User: A valine on one strand of my target, a bacterial SHSP domain-containing protein, lies against the third helix of an 85-residue minibinder. How is the site arranged around it?

Target: MSQANIKIHPLPSGSSEPIKKEVGQLSLDIYQTDKEIVILAPIAGVGKDNINIAITDEVLVIKGTRPLKEQIPEDCYYTKECFWGDFSRSIVLPEEADTQNASASFENNVLEIKIPKKEIERTKIIKIKA

Starting binder: SEEARRRYGDPGLRTPADRALYASLLRQLQAILEQLTHRQIDPAVARARARRLMEQARQLGGAAGRYLRRIARALLRMADRNARQ

Predicted structure:
Amino acid sequence: MSQANIKIHPLPSGSSEPIKKEVGQLSLDIYQTDKEIVILAPIAGVGKDNINIAITDEVLVIKGTRPLKEQIPEDCYYTKECFWGDFSRSIVLPEEADTQNASASFENNVLEIKIPKKEIERTKIIKIKA
Amino acid sequence: SEEARRRYGDPGLRTPADRALYASLLRQLQAILEQLTHRQIDPAVARARARRLMEQARQLGGAAGRYLRRIARALLRMADRNARQ
Repeated sequence: MSQANIKIHPLPSGSSEPIKKEVGQLSLDIYQTDKEIVILAPIAGVGKDNINIAITDEVLVIKGTRPLKEQIPEDCYYTKECFWGDFSRSIVLPEEADTQNASASFENNVLEIKIPKKEIERTKIIKIKA
Repeated sequence: SEEARRRYGDPGLRTPADRALYASLLRQLQAILEQLTHRQIDPAVARARARRLMEQARQLGGAAGRYLRRIARALLRMADRNARQ
């Protein structure tokens, strides 16, 4: 049985590298429910083992490669609108996100990342006892 | 609808003007994030822009406004980190 889950890795601190070639920006939606933050990203033409997700306490990074199996000369295209090659997306997670319990799955070419909301303490009432 | 808000949460964007402001600020903050991630912007410039956008985000209340300000603060930390390197 093939598992749809994708491992989420810690993002190394201070890690940013200059881009040496064109990197596509992965499109995604982020929404919330009363219990979780959900990220949805349709990703066609990529196997789950070629999707890499890294997370800190505040930033999530999704990277991958969408290969085009042949080099096609530019003048052979009637239309060229899709992005092929390396893609990535960095996002800042809402304060409510419990990043330690994030999970990811990839089914039907849709990446789904679920991050539970943490209980946010607003004001602590100090009870005075005799 | 109230059922949808109860089930899906509420970012607090009630008016078209608030939704438009949110989208504009989010787009600008996301652009800075990508530029800092790829070292395509002077950290001092990024810091100044993030502070300005954070101030503008105070026009929005609720979870949406808090999220924009959280992004801005993260950009300030990234800019400081990039400047030390």

Advisor: Every structure and outcome here is computed, and none rests on a binding measurement. That valine is target Val92, which meets binder Tyr67, Ile71 and Ala74 from helix 3. The binder's helix 1 rests against target Ser90 and Ile91 on the same strand and reaches the target loop around Ile19. A loop near the binder's N-terminus runs beside target Tyr31 to Asp34.

The starting binder is the first template. Each variant is compared with the current template and replaces it only if it does better.

User: What does H38R do in helix 1?

Advisor: It is predicted to leave the stability of the complex about the same. Binder His38 rests against target Ile19. Arginine keeps that contact and adds a hydrogen bond to the backbone of target Val23. Elsewhere, binder Thr37 meets target Ile19, while binder Arg70 loses its hydrogen bond to the backbone of target Asp57. These changes bring no clear net gain, and the template keeps His38.

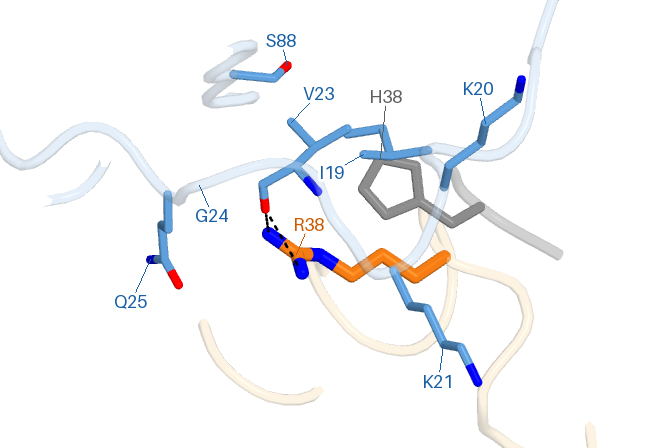
H38R is shown with the old side chain in gray, the new one in orange and target residues, including Ile19 and Val23, in blue. In every panel, a dashed line is a polar contact in that particular model; the text follows the consensus of the predictions, so the two can differ.

User: And R6N, in the N-terminal loop?

Advisor: The predicted effect is neutral. Arginine and asparagine both only graze target Asp34, so there seems to be little to lose or gain. Arg6 stays in the binder.

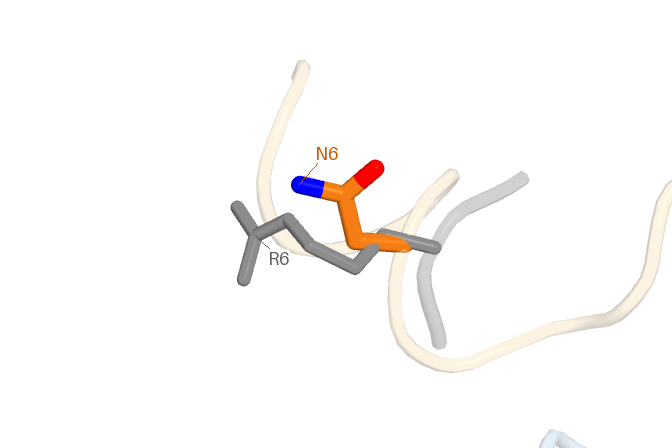
R6N is shown with no target residue near enough to draw.

User: What about Q85H, at the binder's C-terminus?

Advisor: Predicted stability hardly moves. Binder Gln85 brushes target Gly14, and histidine finds no lasting partner. The bond from binder Arg70 to the target Asp57 backbone disappears again without evident cost. The template is unchanged.

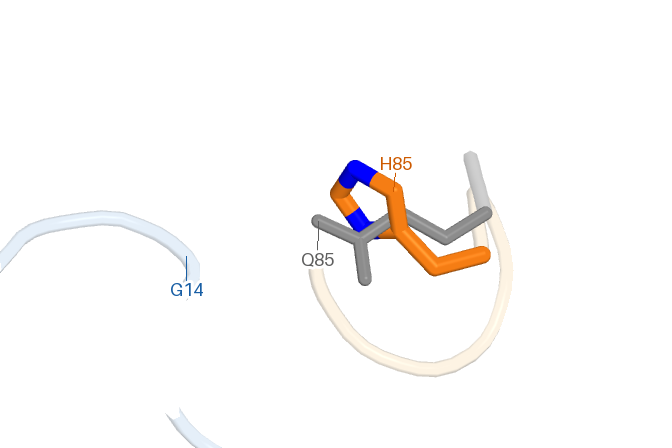
Q85H is shown beside target Gly14.

User: How does R77K fare in helix 3?

Advisor: It is predicted neither to stabilize nor to destabilize the complex. Lysine preserves the salt bridge that binder Arg77 makes with target Glu58, suggesting that either positive side chain serves. Binder Leu36 and Thr37 gain backbone hydrogen bonds to target Ser16, with no clear benefit, and the template keeps arginine.

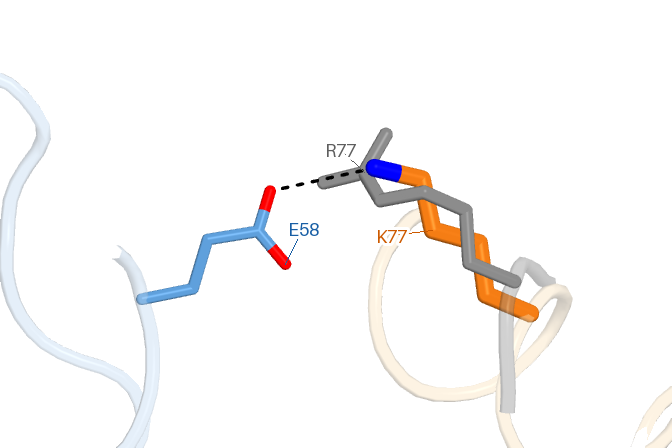
R77K is shown with target Glu58.

User: What happens with R39N, in the loop after helix 1?

Advisor: The complex is predicted to be about as stable as before. Binder Arg39 hydrogen-bonds to target Ser16 and leans on target Pro18, whereas asparagine only skims both. Those contacts apparently contribute little, but the mutation offers no gain and is not kept.

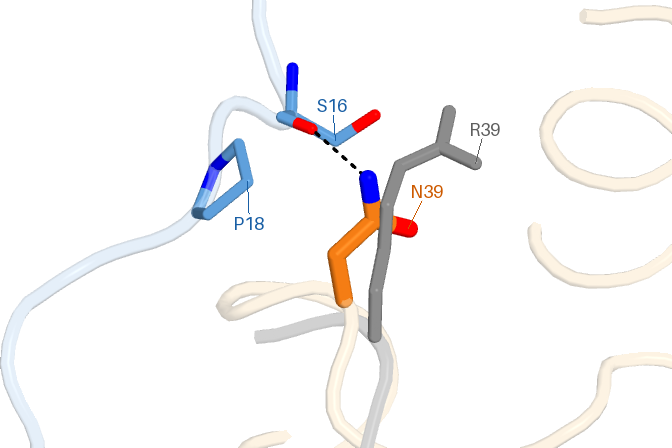
R39N is shown near target Ser16 and Pro18.

User: And N82H, toward the end of helix 3?

Advisor: No appreciable change is predicted. Both side chains make only glancing contact with target Ser16, and the starting binder remains the template.

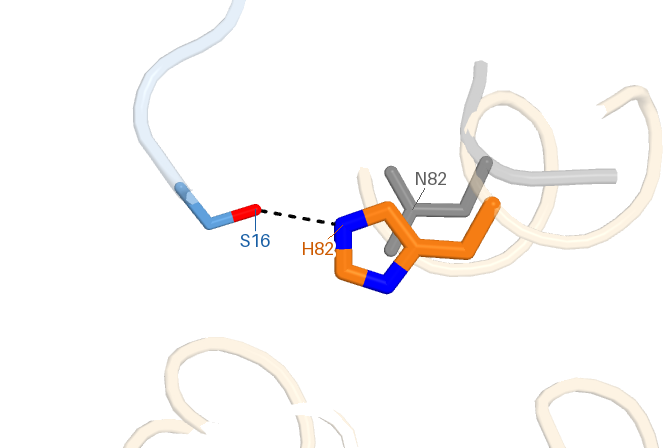
N82H is shown next to target Ser16.

User: What is the effect of I71Q, also in helix 3?

Advisor: This mutation is predicted to destabilize the complex. Binder Ile71 sits against target Val92, and so does glutamine, but a polar amide is probably a poorer partner for a nonpolar valine. A new salt bridge between binder Glu34 and target Arg89 does not make up the difference. The template retains Ile71.

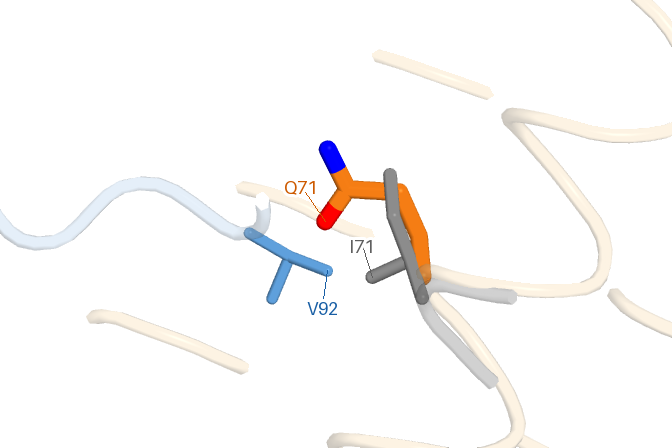
I71Q is shown against target Val92.

User: What does L26F do in helix 1?

Advisor: It is predicted to stabilize the complex. Binder Leu26 has no consistent target contact, while the larger phenylalanine just reaches target Arg89. Binder Gln30, one turn along, gains a hydrogen bond to the backbone of target Ser90. Meanwhile binder Arg39 loses its packing against target Pro18, and binder Arg70 its bond to the target Asp57 backbone.

Since the ring makes so little direct contact, it may help by settling helix 1 against the strand. This variant becomes the template.

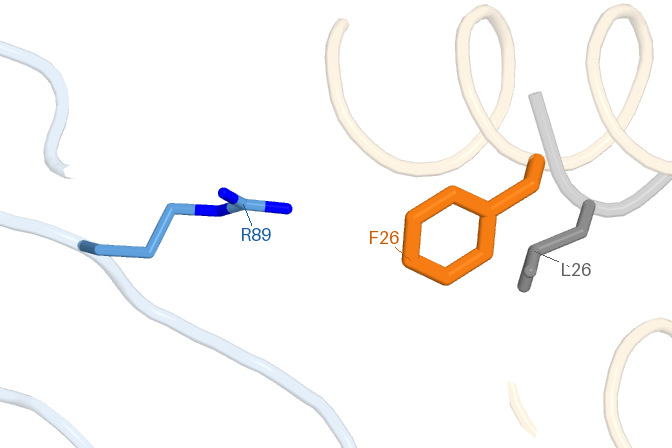
L26F is shown near target Arg89.

User: How does R70Q in helix 3 compare with that template?

Advisor: R70Q is predicted to destabilize the complex. Binder Arg70 hydrogen-bonds to the backbone of target Leu93 and lies across target Pro94 and Glu95. Glutamine keeps all of this and adds a bond to the target Glu95 backbone, while binder Gln30 gains packing and a hydrogen bond with target Arg89.

The contacts therefore do not explain the loss. Possibly the shorter side chain covers this patch less fully. Arg70 stays in the binder.

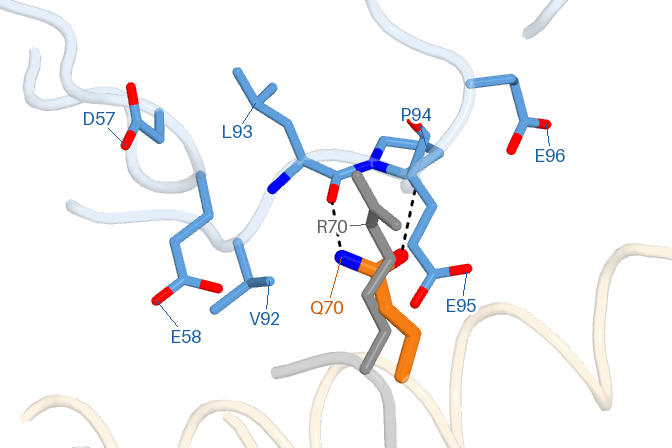
R70Q is shown with target residues including Glu58, Leu93, Pro94 and Glu95.

User: What if position 26 takes a different ring, with F26H?

Advisor: Histidine there is predicted to destabilize the complex. The light contact between binder Phe26 and target Arg89 goes, and nothing steady replaces it. Both leucine and histidine fall short of phenylalanine, which suggests that this position benefits from a large, nonpolar ring. The template keeps Phe26.

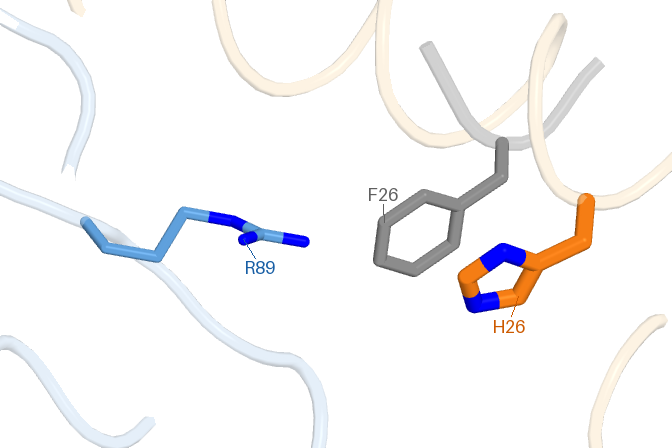
F26H is shown with target Arg89.

User: And L33K, further along helix 1?

Advisor: It is predicted to destabilize the complex severely. Binder Leu33 nestles against target Ser90 and Ile91. Lysine trades that packing for hydrogen bonds to the backbone and side chain of target Ser90, and brings its positive charge close to target Arg89. Binder Gln30 also loses its bond to target Ser90, and binder Ala74 its contact with target Val92.

Binder Arg66 gains a salt bridge with target Glu95 and binder Arg70 meets target Val92, but lost nonpolar packing and charge repulsion probably outweigh these gains. The mutation is dropped.

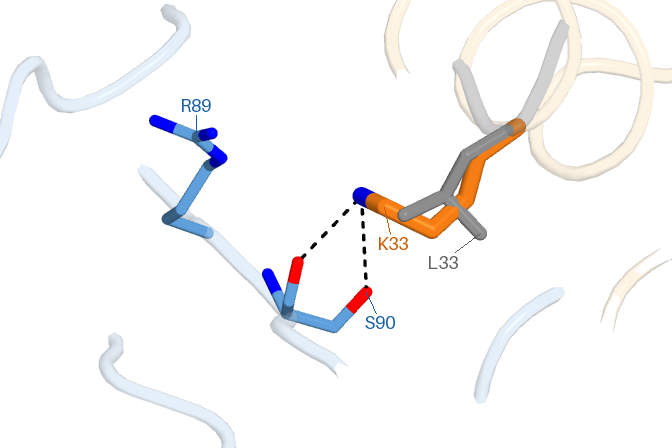
L33K is shown near target Arg89 and Ser90, with the old binder laid onto the new pose.

User: What about T37M, another turn along that helix?

Advisor: This variant is predicted to stabilize the complex. Binder Thr37 only grazes target Ser90. The longer methionine also brushes target Val61, and binder Leu33 extends its packing to target Val92. The direct contacts are light, so the benefit may come from a closer nonpolar fit across this area. The template now carries L26F+T37M.

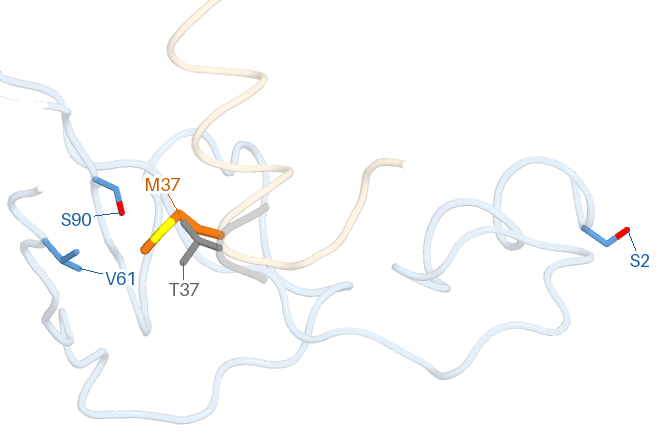
T37M is shown with target Ser2, Val61 and Ser90.

User: How does Q30M fare in the same helix?

Advisor: Methionine here is predicted to destabilize the complex. Binder Gln30 hydrogen-bonds to the backbone of target Ser90, whereas methionine gives up that bond and rests on target Ile91. A polar partner for the strand's backbone seems to be worth more than the added packing, and the template keeps Gln30.

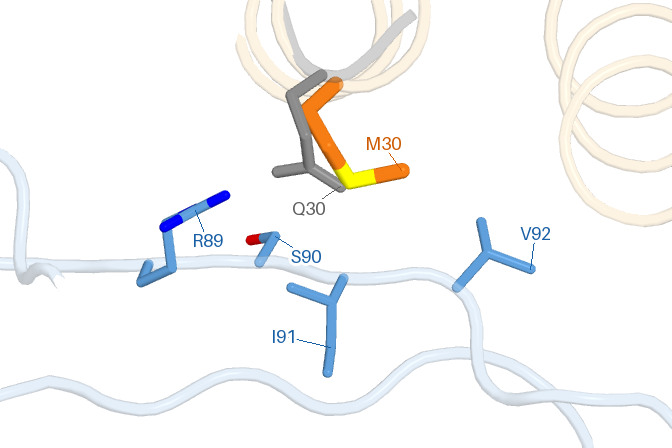
Q30M is shown along target Arg89, Ser90, Ile91 and Val92.

User: Back in helix 3, what does R70Y do?

Advisor: Predicted stability stays about level. In this template, binder Arg70 forms a salt bridge with target Glu58, bonds to the backbone of target Leu93 and lies against target Glu95. Tyrosine instead hydrogen-bonds to target Glu58 and spreads over target Val92, Pro94 and Glu95.

Its broad ring may compensate for the lost polar contacts. Taken with R70Q, this suggests that size and reach matter more here than charge alone. With no gain, the template keeps arginine.

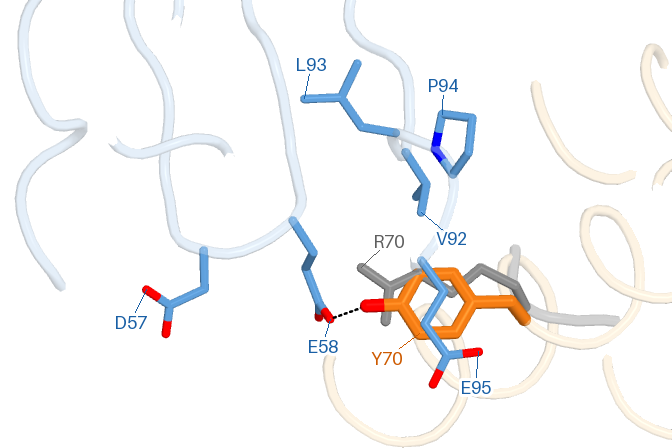
R70Y is shown with target residues including Glu58, Val92, Pro94 and Glu95.

User: And A23E, early in helix 1?

Advisor: It makes no real difference to the predicted stability. Neither alanine nor glutamate holds a contact with the target, so the position appears to lie outside the interface. The mutation is not carried forward.

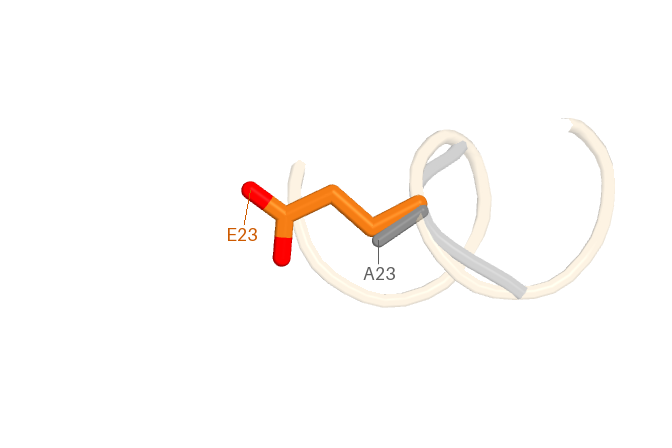
A23E is shown with no target residue close enough to include.

User: What happens with G9L, in the N-terminal loop?

Advisor: G9L is predicted to stabilize the complex. Binder Gly9 shares a backbone-to-backbone hydrogen bond with target Gln32. Leucine preserves it and lays its side chain against target Gln32, Thr33 and Asp34. That added packing is the likely source of the gain, and replacing glycine may also make the loop less flexible. The template becomes G9L+L26F+T37M.

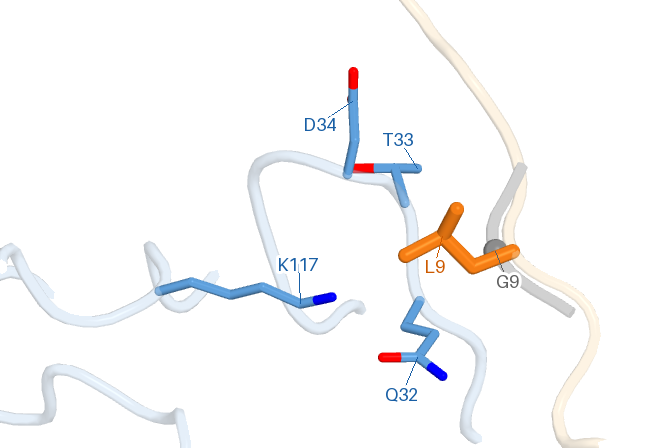
G9L is shown with target Gln32, Thr33, Asp34 and Lys117.

User: What does Y67F do in helix 3?

Advisor: It is predicted to destabilize the complex greatly. Binder Tyr67 hydrogen-bonds to the backbone of target Val92 and presses against target Val92, Leu93 and Pro94. Phenylalanine, lacking only the hydroxyl, still meets target Leu93 and Pro94 but loses both interactions with the valine. New packing between binder Glu34 and target Arg89 does not rescue it. The hydroxyl probably both satisfies the strand's backbone and holds the ring in place. The template keeps Tyr67.

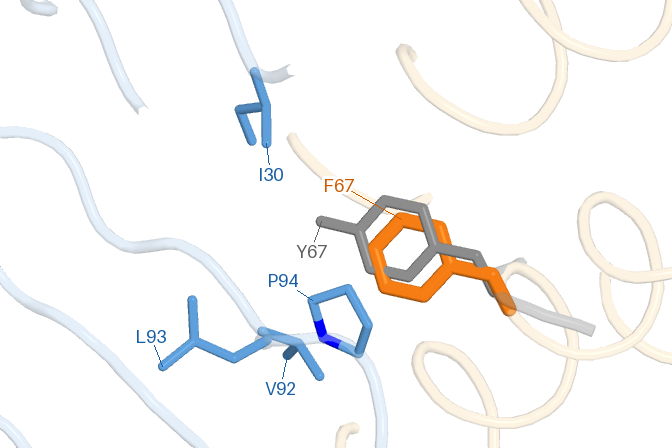
Y67F is shown with target Ile30, Val92, Leu93 and Pro94.

User: Which design comes out best overall?

Advisor: The best is G9L+L26F+T37M. Together, these mutations are predicted to stabilize the complex greatly relative to the starting binder, and the interface is modelled with confidence.

Final binder: SEEARRRYLDPGLRTPADRALYASLFRQLQAILEQLMHRQIDPAVARARARRLMEQARQLGGAAGRYLRRIARALLRMADRNARQ

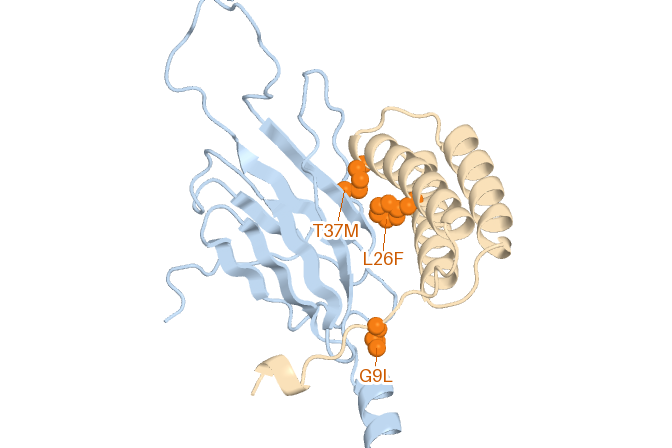
The whole final complex is shown with the target in pale blue, the binder in pale orange and the side chains of G9L+L26F+T37M as orange spheres.

User: So what does this target want from a binder?

Advisor: The predictions favor a binder that meets the target strand from Ser90 to Val92 with both hydrogen bonds and nonpolar packing. Binder Tyr67 and Gln30 supply polar groups for the strand's backbone, while binder Leu33 and Ile71 supply the packing. Around that core, the predictions favor a large nonpolar ring at binder position 26, methionine at 37, and leucine at 9 to cover target Gln32 to Asp34.

Near target Glu58, binder position 70 does best with a large side chain such as arginine or tyrosine, and position 77 accepts arginine or lysine. Binder positions 6, 23, 38, 39, 82 and 85 are indifferent to the substitutions tried.

The predictions argue most strongly against removing the hydroxyl of binder Tyr67 or placing lysine at binder position 33, beside target Arg89. They also disfavor glutamine at binder position 70 or 71, histidine at 26 and methionine at 30.